Student: The target is a bacterial DNA helicase, possibly just one domain, and the site is a mostly helical patch.

Target: MAVEPEFFPQYDELPKEIKKKLKKQLSYLKDNPRHNSLQIHKLEGTDFLEFYIDKGYRCVFKQEGNVYKLYFVGTHKLIDRF

Starting nanobody: QVQLQESGGGLVQPGGSLRLSCAASGFSVANAGLSWVRQAPGEGREWVSFISRDGGLIYYADSVKGRFTIARDNVKNTLYLLMDSLKSDDTAVYYCAKYYIISGPNVGYYWGQGTQVTVSS

In silico complex, binder last:
């Protein structure tokens, strides 16, 4: 699992509950990427993928070979920046 | 007022070690997301390492992974970068940085003045 530097403040500013849920979702991404709670989908018009953390929070990533690279995490406003 | 002061740089041979220090004032390093960022001559800035406010995320760039260690000393209010197995490609000015929120997802950074690390035989 790798991360882009823009990810750091976004992660750091997440509510504590969302950080906990993110860790759970990342374990699914690592062990079982087809887990239904992830709802992985492509962001339209880009090469980025997105998974759900919960109702209001998303994580944007790419798969580069055997490595998932995390780019952004946050509310649905994150989509408007992509 | 947030201030960051780097020290501990110098000239070292390949394979050598250095410990960089970033003395902080105006905030507690124990509760801050902090980075080490380097800039080689003629290059852009490269994020070398990051430690999150709660310590739950620690990042290293692939180019330094396994050789560098980020750490905090809450008593001295100081951030460290322990650098081992140094290579010529590690030659750069090293800055510590603290992000702050401007608005929404937009952040700014407080930077130190930097400390020069030179790896040369």

How do they meet?

Tutor: Numbering each chain sequentially, rather than by antibody convention, the binder's Trp47, Phe50, Leu57 and Tyr59 surround target Phe8, while its Arg53 and Tyr99 engage target Asp12 and Glu13. Structures and outcomes are computed, not measured, with each effect judged by comparing predicted interfaces. Every round swaps binder residues in the baseline, the best design so far.

Student: What do R53A and G56L do?

Tutor: They are predicted to destabilize the complex greatly, leaving no reliable pose. Alanine cannot keep Arg53's salt bridges to target Asp12 and Glu13, though leucine's bulk near target Tyr11 may also matter.

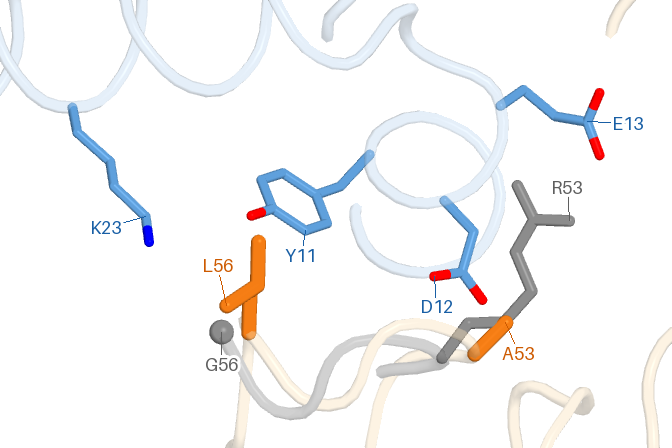
R53A and G56L near target Tyr11, Asp12, Glu13 and Lys23, with old side chains gray, new ones orange and target residues blue. Here and below, any dashes link polar atoms that lie close in one sampled model; the discussion ignores those that don't recur across predictions.

Student: And R53H with Y99N?

Tutor: That is predicted to be severely damaging. The placement is uncertain, but both original side chains hydrogen-bond to target Asp12, so shortening them together may undo that anchorage.

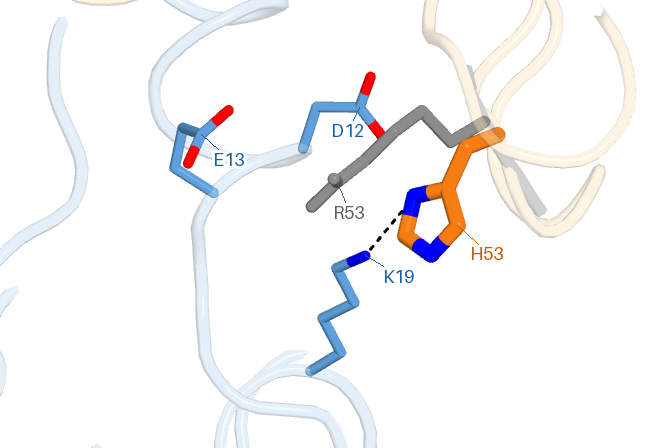
R53H beside target Asp12, Glu13 and Lys19.

Student: What about A30S with R53A?

Tutor: The pair is predicted to be deleterious, with no dependable pose. Binder Ala30 has no lasting target contact, making the loss of arginine's salt bridges the likelier cause.

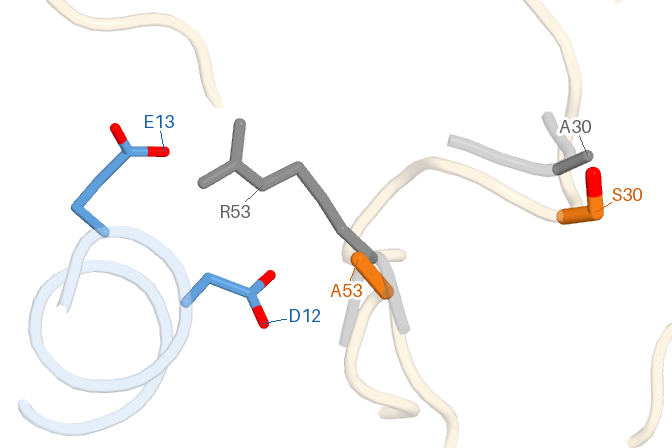
R53A and A30S with target Asp12 and Glu13.

Student: How do Y59F and Y99H fare?

Tutor: They are predicted to be neutral, so the baseline stays. Phenylalanine still rests against target Val3 and Phe8, suggesting the hydroxyl is dispensable. Histidine loses target Glu13 but keeps Pro9 and the hydrogen bond to Asp12.

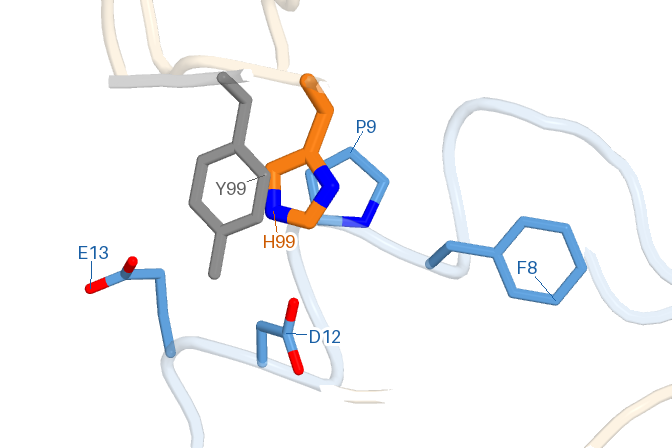
Y99H among target Phe8, Pro9, Asp12 and Glu13.

Student: S52I and V107L?

Tutor: These are predicted to destabilize the complex sharply, and no clear pose emerges. Binder Ser52 lies against target Tyr11, and binder Val107 against target Pro9; larger side chains may not fit one of those spaces.

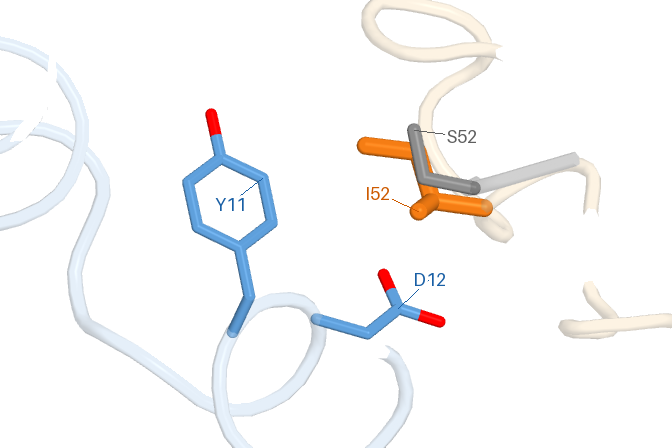
S52I beside target Tyr11 and Asp12.

Student: What follows from A32S and L57W?

Tutor: This round is predicted to stabilize the complex, and both swaps enter the baseline. Leucine touches target Phe8 and Tyr11, whereas tryptophan's broad ring also reaches Val3 and Phe7. Covering more of this nonpolar patch probably explains the gain, since binder position 32 makes no steady contact either way.

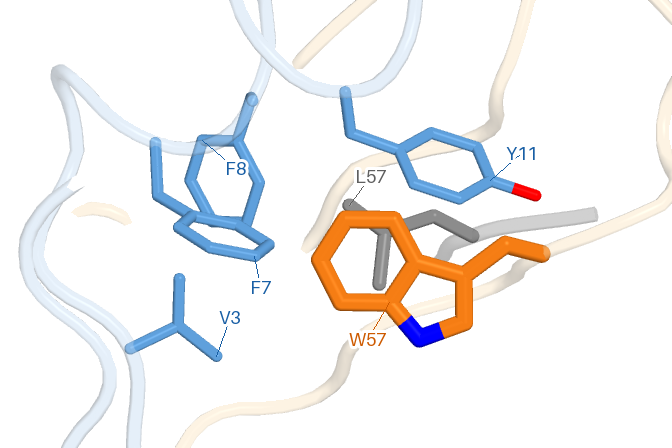
L57W with target Val3, Phe7, Phe8 and Tyr11.

Student: Then S52T with D54Y?

Tutor: Together they are predicted to be damaging. Threonine touches target Asp12 as well as Tyr11, but binder Arg53 loses a hydrogen bond to Asp12's backbone and binder Trp47 leaves target Phe8, perhaps through crowding. Tyrosine also gives up aspartate's glancing contact with target Lys19.

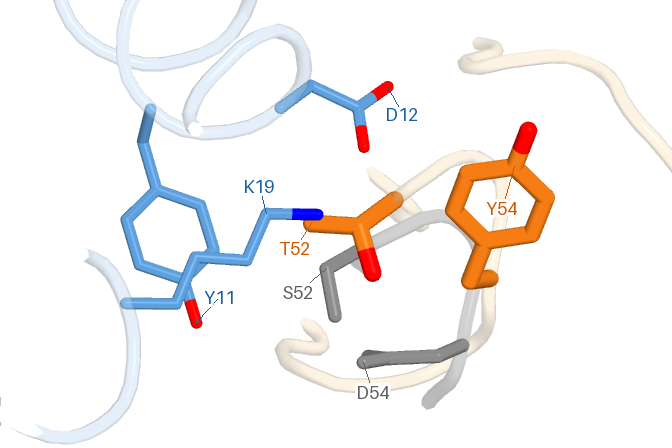
S52T and D54Y with target Tyr11, Asp12 and Lys19.

Student: What of W57L and P105S?

Tutor: The combination is predicted to be deleterious. Of tryptophan's partners, leucine retains only target Tyr11, while serine loses proline's contact with target Arg81 and merely grazes Phe72. Either loss could contribute.

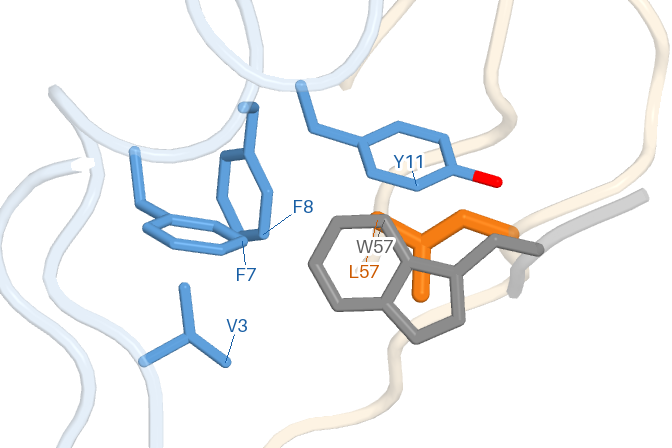
W57L with target Val3, Phe7, Phe8 and Tyr11.

Student: R53Y plus W57M?

Tutor: They are predicted to be highly damaging. Without a trustworthy pose, I can only infer a cost from removing both the charge facing target Glu13 and the ring covering the nonpolar patch.

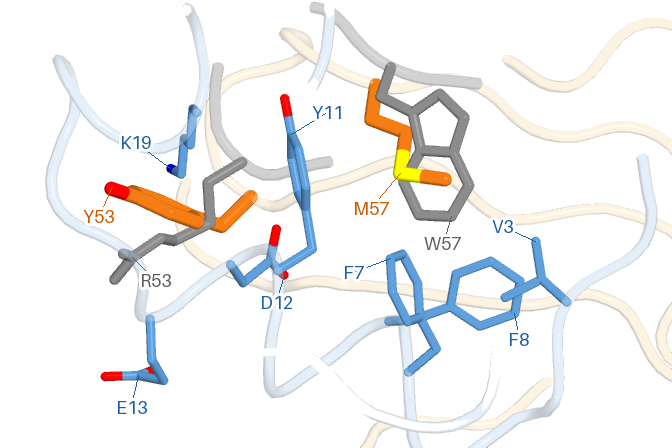
W57M and R53Y amid target Val3, Phe7, Phe8, Tyr11, Asp12 and Glu13.

Student: Suppose W57L comes with V107P?

Tutor: That is predicted to destabilize the complex. Proline keeps target Pro9 and adds Glu6, and binder Tyr109 gains a hydrogen bond to the backbone of target Pro5. Apparently this cannot offset leucine again holding only target Tyr11.

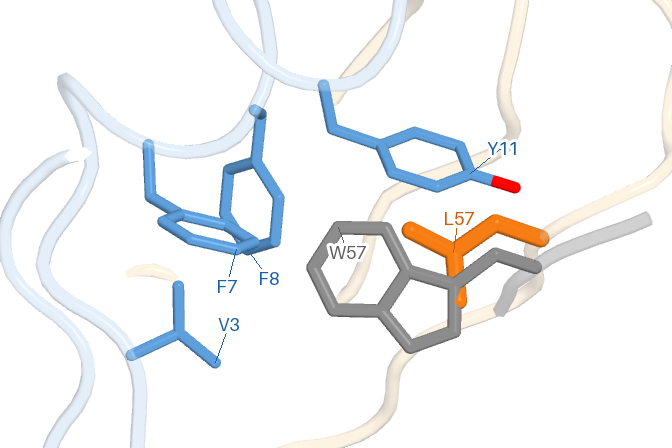
W57L facing target Val3, Phe7, Phe8 and Tyr11.

Student: How about F50Y and S52K?

Tutor: These are predicted to be strongly deleterious, with no settled placement. Binder Phe50 sits against target Phe8 and Asp12, and binder Ser52 against target Tyr11. An added hydroxyl and a long, charged lysine may overfill that region.

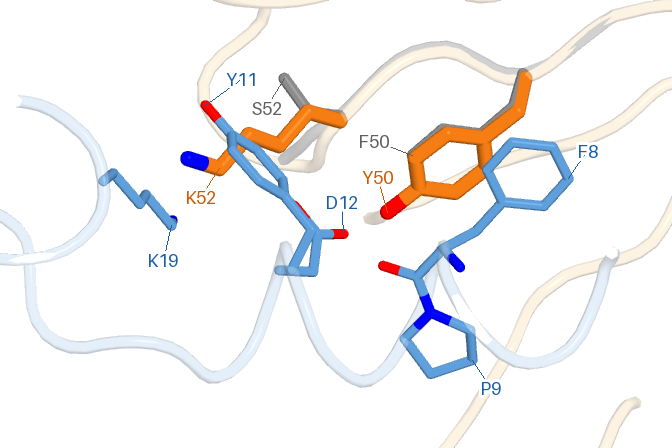
F50Y and S52K, laid onto the baseline's pose, near target Phe8, Pro9, Tyr11, Asp12 and Lys19.

Student: And R53H with V107M?

Tutor: This pair is predicted to be tolerated, leaving the baseline unchanged. Histidine loses the salt bridge to target Glu13 but still hydrogen-bonds to Asp12, and methionine keeps target Pro9. Holding Asp12 may thus matter more than charge, although a new bond from binder Tyr109 to target Pro5 could be compensating.

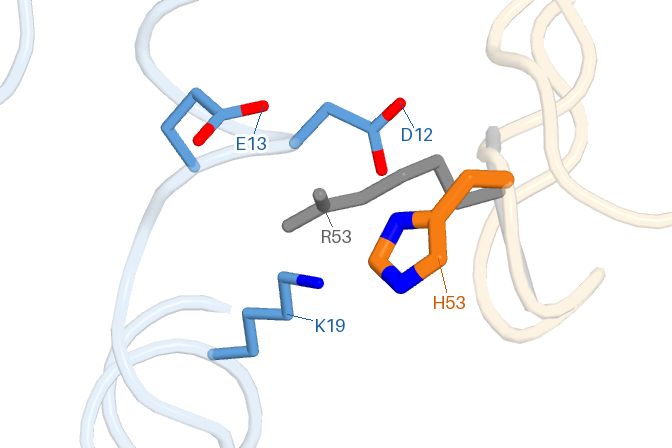
R53H near target Asp12, Glu13 and Lys19.

Student: What happens with G56D and Y100W?

Tutor: They are predicted to be beneficial, and both carry forward. Glycine offers target Lys23 only a backbone hydrogen bond; aspartate keeps it, adds a salt bridge, and both touches and hydrogen-bonds to target Tyr11. That probably drives the gain, as binder position 100 has no persistent contact before or after.

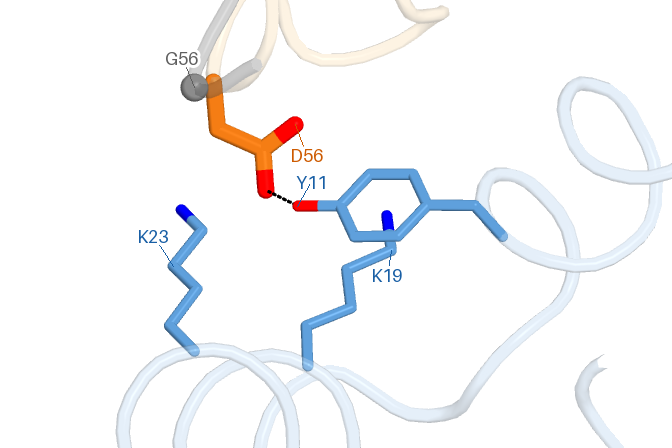
G56D with target Tyr11, Lys19 and Lys23.

Student: S52M and D56A?

Tutor: The round is predicted to destabilize the complex badly. Alanine drops aspartate's links to target Tyr11 and Lys23. Methionine presses on target Tyr11, Asp12 and Lys19, yet binder Trp57 loses target Val3 and Phe7, suggesting the extra bulk shifts the binder.

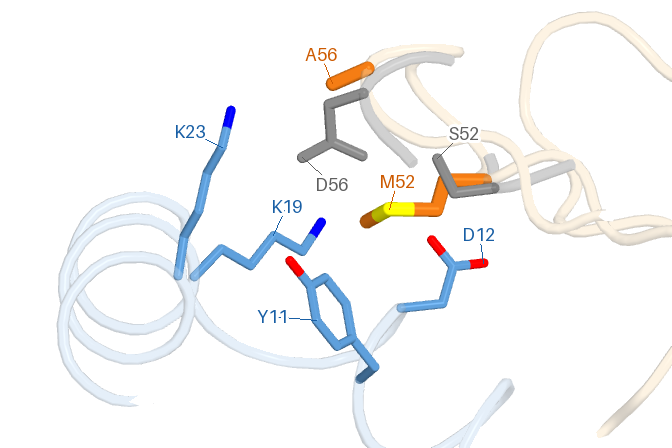
S52M and D56A with target Tyr11, Asp12, Lys19 and Lys23.

Student: What about S52I alongside W57Y?

Tutor: That is predicted to be very damaging, and the pose is unresolved. Tyrosine may cover less of the nonpolar patch, while isoleucine puts a branched group where serine just brushes target Tyr11 and Asp12.

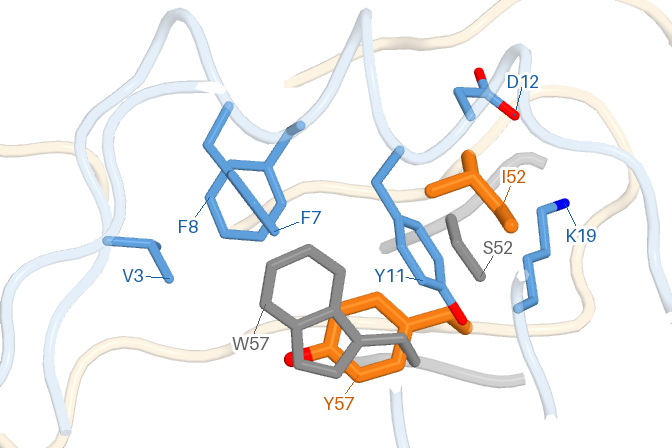
W57Y and S52I amid target Val3, Phe7, Phe8, Tyr11 and Asp12.

Student: And Y59L with Y99D?

Tutor: These are predicted to be severely deleterious. Aspartate loses tyrosine's hydrogen bonds to target Asp12 and Glu13 and puts a negative charge beside Asp12, probably repelling it. Leucine scarcely reaches target Val3 and Phe8.

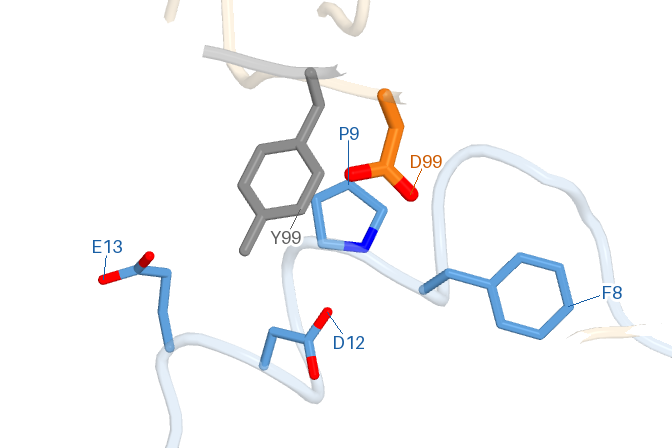
Y99D among target Phe8, Pro9, Asp12 and Glu13.

Student: How do W57A and Y99H compare with the baseline?

Tutor: They are predicted to destabilize the complex greatly. Alanine abandons target Val3, Phe7 and Phe8, while histidine keeps its bond to target Asp12. Since Y99H is tolerated alongside Y59F, losing tryptophan is the likelier cause.

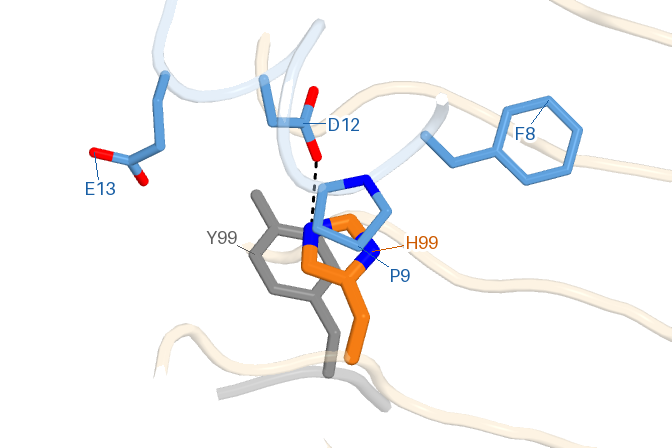
Y99H near target Phe8, Pro9, Asp12 and Glu13.

Student: What do G33A and P105D bring?

Tutor: The two are predicted to be advantageous and join the baseline. Alanine's methyl rests on target Asp12, which glycine hardly reaches. Aspartate keeps proline's contact with target Leu78 and replaces packing against Arg81 with a salt bridge. Either swap, or both, could be responsible.

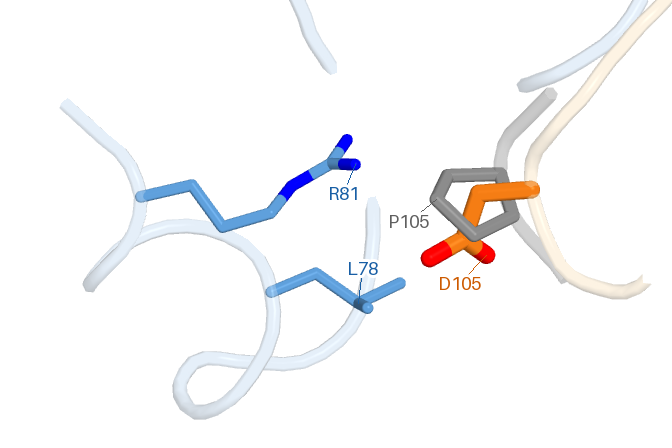
P105D beside target Leu78 and Arg81.

Student: A33Y and F50W?

Tutor: They are predicted to be highly deleterious, giving no credible pose. Binder Ala33 and Phe50 already touch target Asp12 and Phe8 respectively, so bigger side chains probably lack room.

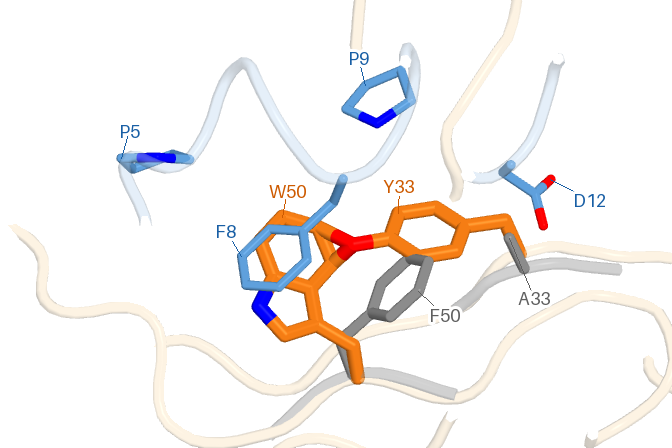
A33Y and F50W, laid onto the baseline's pose, near target Pro5, Phe8, Pro9 and Asp12.

Student: Which design comes out best?

Tutor: The one carrying A32S, G33A, G56D, L57W, Y100W and P105D. Together these are predicted to stabilize the complex greatly relative to the start, with moderate confidence in the modelled interface.

Its sequence: QVQLQESGGGLVQPGGSLRLSCAASGFSVANSALSWVRQAPGEGREWVSFISRDGDWIYYADSVKGRFTIARDNVKNTLYLLMDSLKSDDTAVYYCAKYWIISGDNVGYYWGQGTQVTVSS

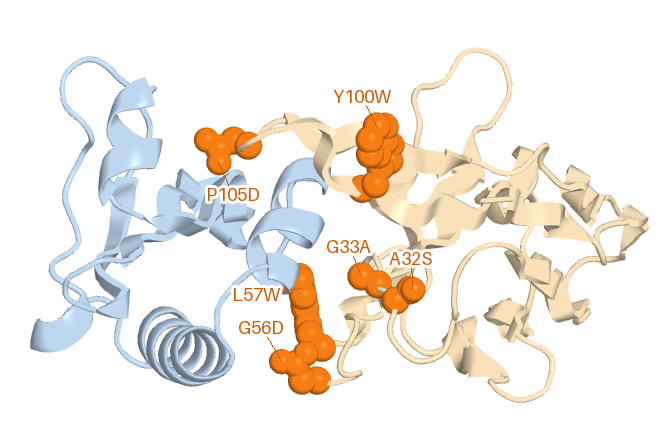
The whole final complex, with the target pale blue, the binder pale orange and side chains that differ from the start as orange spheres.

Student: So what does this target want from a binder?

Tutor: The predictions favor aromatic cover around target Phe8, from binder Trp47, Phe50, a ring at 59 and especially Trp57. They favor hydrogen-bond donors facing target Asp12 and Glu13: binder Arg53 and Tyr99, with histidine tolerated at either in some pairings. Binder aspartates at 54, 56 and 105 complement target Lys19, Lys23 and Arg81 respectively.

Because the swaps come in pairs, individual lessons remain inferences. Still, the predictions favor keeping binder positions 33 and 52 small, and avoiding a smaller side chain at 57, alanine at 53 or negative charge at 99.